# Nanobody variants against a Eubacteriales PTS sugar transporter

The starting design is a 121-residue nanobody modelled against a PTS sugar transporter from Eubacteriales.

Target sequence, possibly a single domain: MREVYVNIGSVEKAKGLNGVLRKLEGDFDLVQGRATIDAKSFLGILSMDLSKSVKLIIHDSDSVDMTLLEEYMA

Starting nanobody: QVQLVESGGGLVQAGGSLRLSCAASGFLVSENVVGWYRQAPGKQRELVAAILGTDWTYYADFVKGRFTISRGNAKNTVYLQMNSLSVEDTAVYYCATVYRYYGGTHAPMYWGQGTQVTVSS

In silico complex, binder last:
Amino acid sequence: MREVYVNIGSVEKAKGLNGVLRKLEGDFDLVQGRATIDAKSFLGILSMDLSKSVKLIIHDSDSVDMTLLEEYMA
Amino acid sequence: QVQLVESGGGLVQAGGSLRLSCAASGFLVSENVVGWYRQAPGKQRELVAAILGTDWTYYADFVKGRFTISRGNAKNTVYLQMNSLSVEDTAVYYCATVYRYYGGTHAPMYWGQGTQVTVSS
Repeated sequence: MREVYVNIGSVEKAKGLNGVLRKLEGDFDLVQGRATIDAKSFLGILSMDLSKSVKLIIHDSDSVDMTLLEEYMA
Repeated sequence: QVQLVESGGGLVQAGGSLRLSCAASGFLVSENVVGWYRQAPGKQRELVAAILGTDWTYYADFVKGRFTISRGNAKNTVYLQMNSLSVEDTAVYYCATVYRYYGGTHAPMYWGQGTQVTVSS
């Protein structure tokens, strides 16, 4: 398991991040305050305050190419 | 209790228009994201459009400017105006929200029951 912070900031970046994660195997969560959202849910990503960084939890981190996420890293 | 009720579906000829409504209760459409999804026979449910507050909208690429999502805060309702409909738009249309939750559990998605849109050639 690995935790990273991401900056989304816009609907277009939300679509990009969601698209990347939906192609990957495994579970991905976004955490903001008390809410935990399935990062493969685009509507879920849009429900967050995108003006702030968000924690991404990568549950099966050994199987994930982290270079795919570099654009979104805080 | 969070509830979403779709209406406005029906049968329409290709090139026609329909306006779908999603009446919400148990949350404010002004404070939460609301999306329209659709599911055609044999296909997976796909996001069509979403609205976040007053400032942000999203449209799937296949919409191609034909649909407009909007909200009426006084009636706590989200609308989908669908113009220039084609047979490929035939599907059950669902509205959905992610209701932000306090208390340390996952924020669930809530779905309406759906409204059928059928476009005849």

Numbering is sequential along each chain and follows no antibody scheme. All structures and binding outcomes here are computational estimates, and none has been measured.

The binder's Val33, Tyr37, Val98 and Met109 gather around Leu43 on a target helix. Binder Leu47 and Tyr58 meet target Phe42, while binder Trp56 and Tyr58 cover target Val11. The framework's Asp61 forms a salt bridge with target Lys15, and Ala107 in CDR3 hydrogen-bonds to target Thr36, backbone to backbone. Each variant is made from the parent sequence, meaning the best design so far.

## CDR2 and the base of CDR3

Y58H replaces the tyrosine lying against target Val11, Lys15 and Phe42. The mutation is classed as roughly neutral for predicted affinity, and the parent sequence stays. His58 keeps Lys15 and Phe42 but loses Val11, while binder Arg100 gains a hydrogen bond to target Gln32. The smaller ring seems to do much the same job.

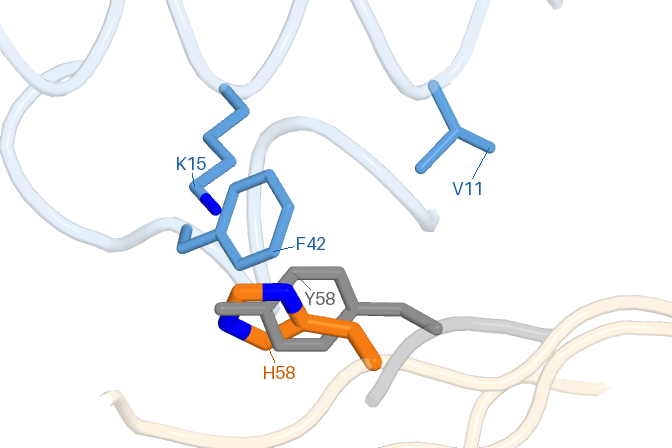
Y58H beside target Val11, Lys15 and Phe42, with the old side chain gray, the new one orange and target residues blue. Throughout, dashed lines are the polar contacts of just the one model drawn; the text follows the consensus of the predictions, so the two can differ.

T97I/R100Y changes a threonine that grazes target Leu43 and an arginine that grazes target Gln32 and Ser47. The model suggests that affinity is lower than before. No reliable pose emerges, so contacts cannot explain the loss.

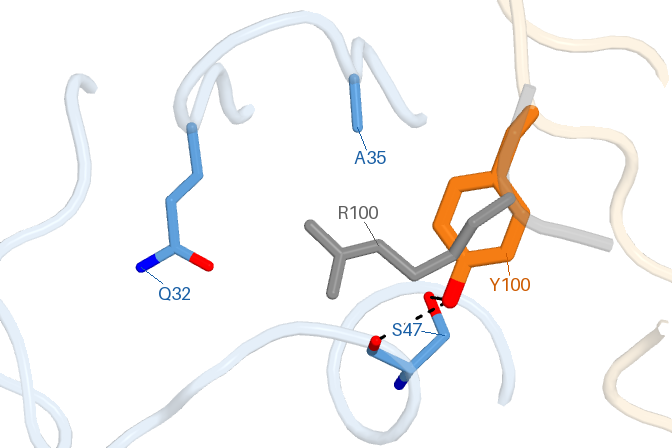
R100Y with target Gln32, Ala35 and Ser47.

G53K/R100Y pairs the same arginine replacement with a change at a CDR2 glycine that has no consistent target contact. It is predicted to bind better and becomes the parent sequence. Tyr100 rests against target Ala35, and Lys53 brushes target Ser47. Either contact may help, but neither mutation is tested alone.

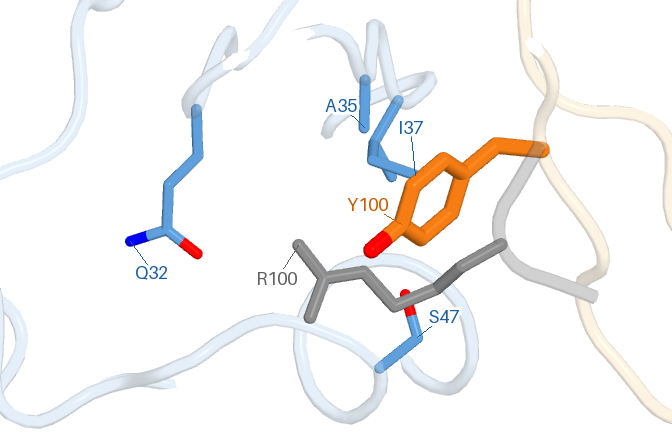
R100Y with target Gln32, Ala35, Ile37 and Ser47.

## The hydrophobic core and the CDR3 rim

V33L/Y58A/M109L alters Val33, which meets target Leu43, Leu46 and Ser47, Tyr58, which covers target Val11 and Phe42, and Met109, another partner of Leu43. Its computed classification is strongly affinity-reducing. The complex cannot be placed with confidence, though removing a ring while reshaping the cradle around Leu43 plausibly spoils the fit.

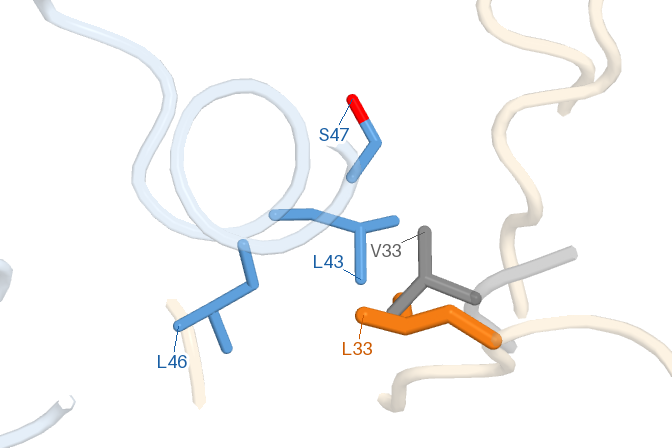
V33L with target Leu43, Leu46 and Ser47.

Y100R/H106R restores arginine beside target Ala35 and replaces a histidine that only skims target Asp29 and Thr36. Modelled affinity is higher than before, and both mutations carry forward. Arg100 keeps the Ala35 contact. Arg106 forms salt bridges with target Asp27, Asp29 and Asp38 and hydrogen-bonds to the backbone of target Phe28. A long cation reaching this acidic patch is the likely benefit, although the two mutations are not separated.

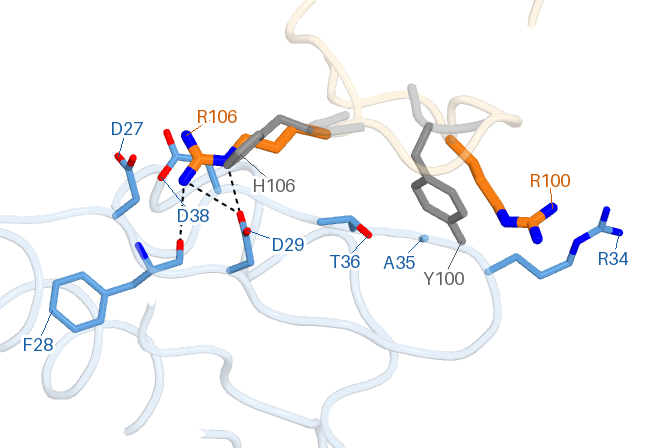
Y100R/H106R with target Asp27, Phe28, Asp29, Ala35 and Asp38.

V34Q/R100Y changes a valine at the fringe of target Leu43 and the arginine on target Ala35. Against the parent sequence, it is predicted to be a poorer binder. Tyr100 adds packing and a backbone hydrogen bond with target Arg34, and binder Gln34 stays peripheral. These contacts do not explain the decline; glutamine may be ill suited to the nanobody's fold here.

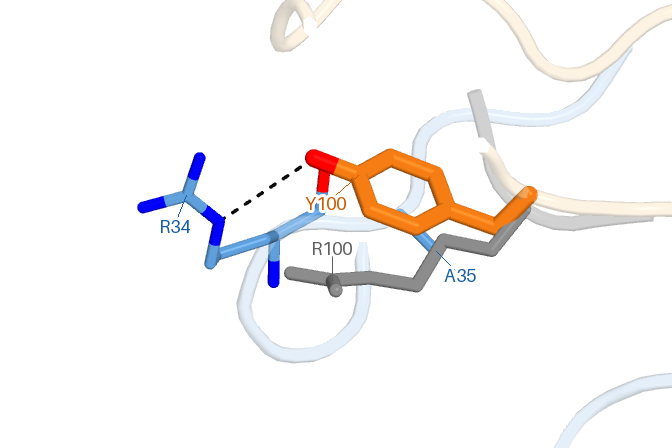
R100Y with target Arg34 and Ala35.

G35R/G104D puts charges on glycines that lightly touch target Leu43 and Thr36, respectively. The prediction classes it as strongly affinity-reducing. There is no dependable pose, but arginine may be too bulky for the space beside Leu43.

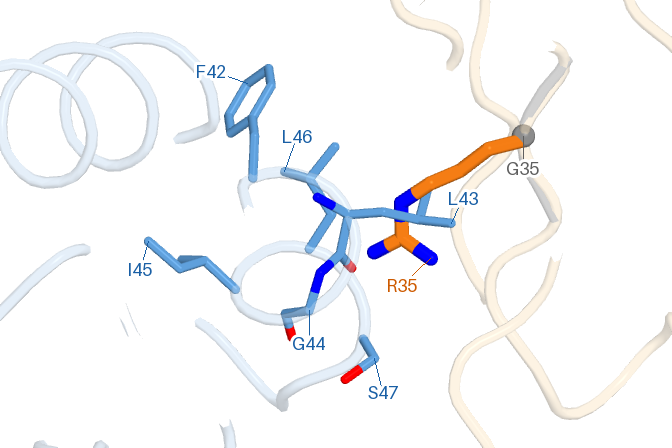
G35R laid onto the earlier design's pose, beside target residues Phe42 through Ser47.

## The surfaces facing target Val11 and Leu43

W56E exchanges the CDR2 tryptophan on target Val11 for glutamate. The model puts affinity far higher than before, and this variant becomes the parent sequence. Glu56 still lies against Val11, and binder Leu52 now joins it. Removing the bulky ring may let CDR2 settle more snugly.

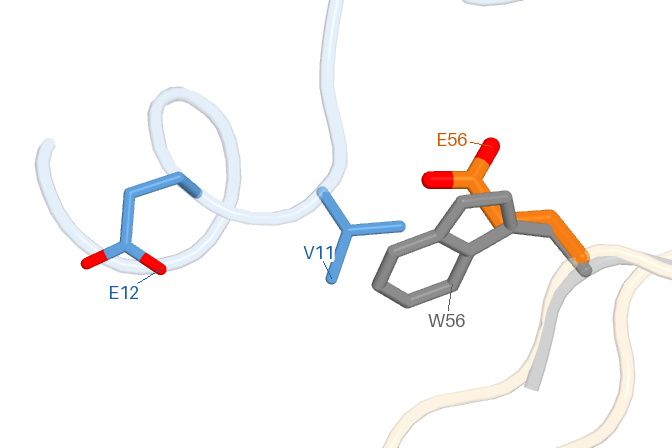
W56E with target Val11 and Glu12.

G35A/L52D changes the glycine near target Leu43 and the leucine that contacts target Val11 and Leu46. The result is predicted to be a much poorer binder. Ala35 presses against Leu43, while Asp52 scarcely reaches the leucine's former partners. A carboxylate probably suits that nonpolar patch badly, and the alanine may add crowding.

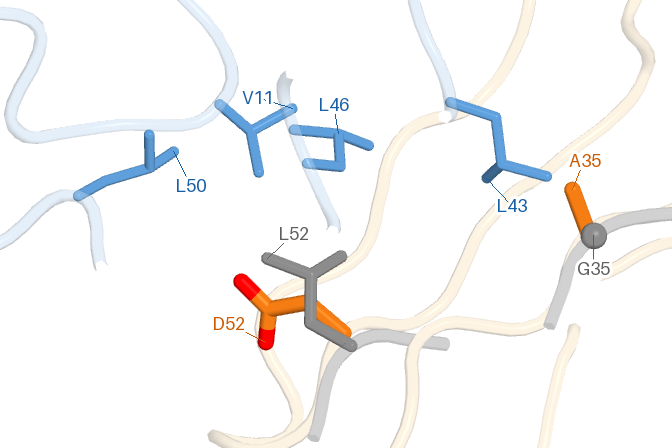
G35A/L52D with target Val11, Leu43, Leu46 and Leu50.

G35Y/M109T enlarges the same glycine and shortens the methionine resting on target Leu43. It is computed to be strongly affinity-reducing. Tyr35 contacts Leu43 and hydrogen-bonds to its backbone, but Thr109 makes no lasting contact. Binder Val33 and Val98 lose Leu43, and binder Leu47 loses target Phe42. Although CDR2 gains contacts elsewhere, the core appears to be displaced.

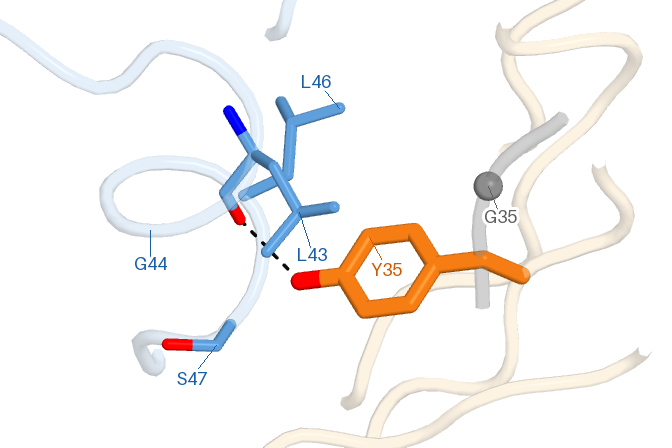
G35Y with target Leu43, Gly44, Leu46 and Ser47.

G35R/T105S combines arginine at the glycine near target Leu43 with a trim to a threonine that grazes target Thr36. The model suggests far lower affinity than before. Again no trustworthy pose is found, consistent with crowding at binder position 35.

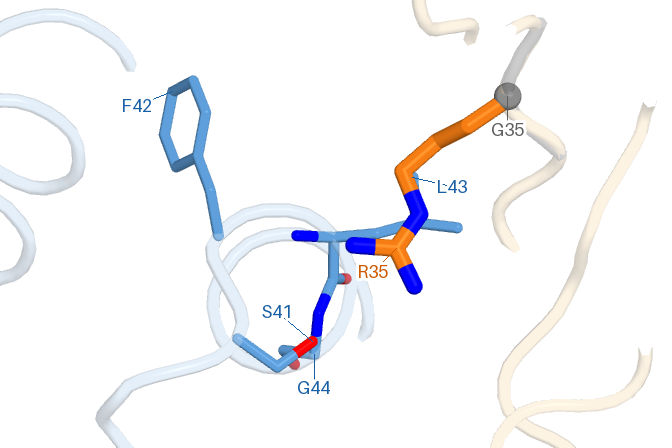
G35R laid onto the earlier design's pose, beside target Ser41, Phe42, Leu43 and Gly44.

L52V/Y58D shortens the leucine on target Val11 and Leu46 and replaces the tyrosine on target Val11 and Phe42. It is expected to bind more weakly than the parent sequence. Both positions keep their partners, and Asp58 adds a salt bridge to target Lys15. The charge pair may not make up for the smaller nonpolar surface.

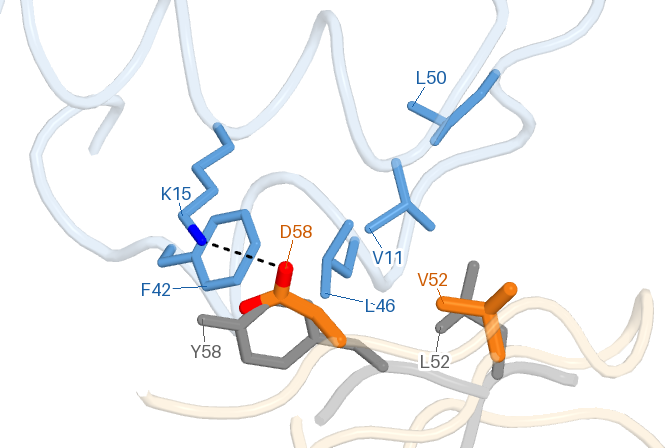
L52V/Y58D with target Val11, Lys15, Phe42 and Leu46.

## Along CDR3

V98K/T105S changes the valine seated against target Leu43, Gly44 and Ser47, along with the threonine near target Thr36. Its predicted classification is strongly affinity-reducing. Lys98 contacts target Ile37 and Gly44 but gives up Leu43 and Ser47, while Ser105 remains marginal. A long, charged side chain probably fits poorly against this helix.

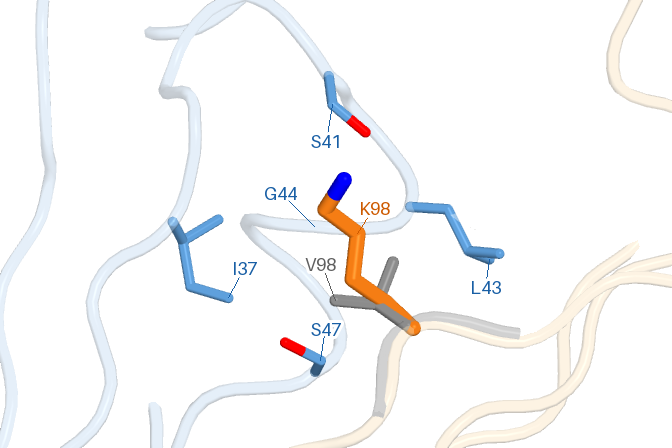
V98K with target Ile37, Leu43, Gly44 and Ser47.

T105S alone removes a methyl group from the threonine skimming target Thr36. Modelled affinity stays about where it was, and the parent sequence is retained. Serine makes the same faint contact, which points to V98K as the cause of the preceding loss.

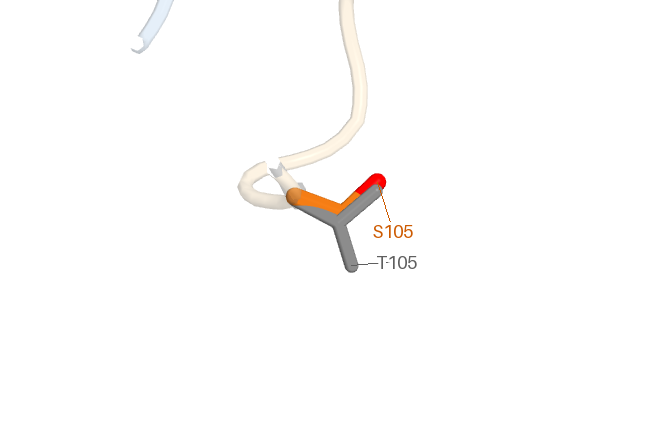
T105S, with no target residue close enough to draw.

V34F/T97F/R100W introduces aromatic rings at two positions bordering target Leu43 and at the arginine on target Ala35. The variant is predicted to be a far poorer binder. Trp100 spreads over target Ala35, Ile37, Ser47 and Met48, but the phenylalanines hardly engage Leu43, and binder Leu52 loses target Val11. The added bulk may distort the nanobody or shift its seating.

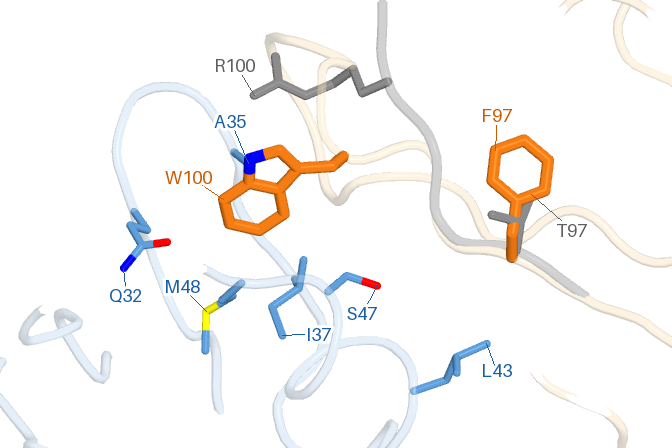
T97F/R100W with the old binder laid onto the new pose, near target Ala35, Ile37, Leu43, Ser47 and Met48.

Y101P/G104E/P108R changes three CDR3 residues that have no persistent target contact. It is classed as affinity-enhancing in the prediction and is carried forward. The new residues make no steady contact either. Binder Thr105 gains a backbone-to-backbone hydrogen bond with target Thr36, while binder Arg106 lets go of target Asp38. A change in loop shape is a plausible cause, with no single mutation identifiable as responsible.

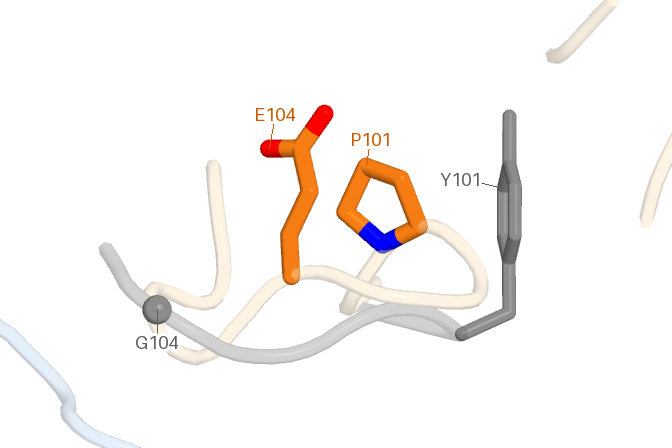
Y101P/G104E, with no target residue close enough to draw.

## The whole interface

The best design overall carries G53K/W56E/Y101P/G104E/H106R/P108R and is predicted to bind far better than the start, with a confidently modelled interface.

Final nanobody: QVQLVESGGGLVQAGGSLRLSCAASGFLVSENVVGWYRQAPGKQRELVAAILKTDETYYADFVKGRFTISRGNAKNTVYLQMNSLSVEDTAVYYCATVYRPYGETRARMYWGQGTQVTVSS

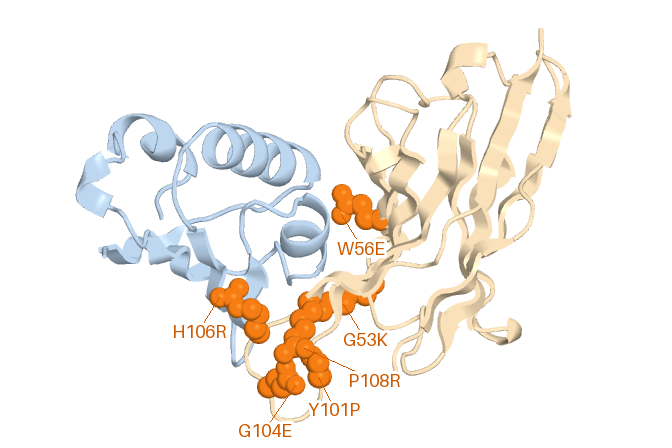
The final complex, with the target pale blue, the binder pale orange and side chains that differ from the start as orange spheres.

The predictions favor a close-fitting, largely nonpolar cradle for target Leu43, built from binder Val33, Tyr37, Val98 and Met109, with Gly35 leaving room. Binder Leu47, Leu52 and Tyr58 cover the neighboring patch of target Phe42, Val11 and Leu46. Histidine is tolerated at binder position 58, and glutamate is strongly preferred to tryptophan at 56.

Around this core, the favored design pairs binder Asp61 with target Lys15 and binder Arg106 with target Asp29. Binder Lys53 hydrogen-bonds to the backbone of target Ser47. In CDR3, Arg100 lies on target Arg34 and Ala35, while Thr105 and Ala107 hold target Thr36 through their backbones.

The predictions argue against charge at binder position 98. They also disfavor replacing Gly35, Val34 or Thr97, shortening Leu52, or removing the ring at 58, although those binder mutations appear only in combinations. Extra contacts at the rim do not rescue predicted affinity when core packing is lost.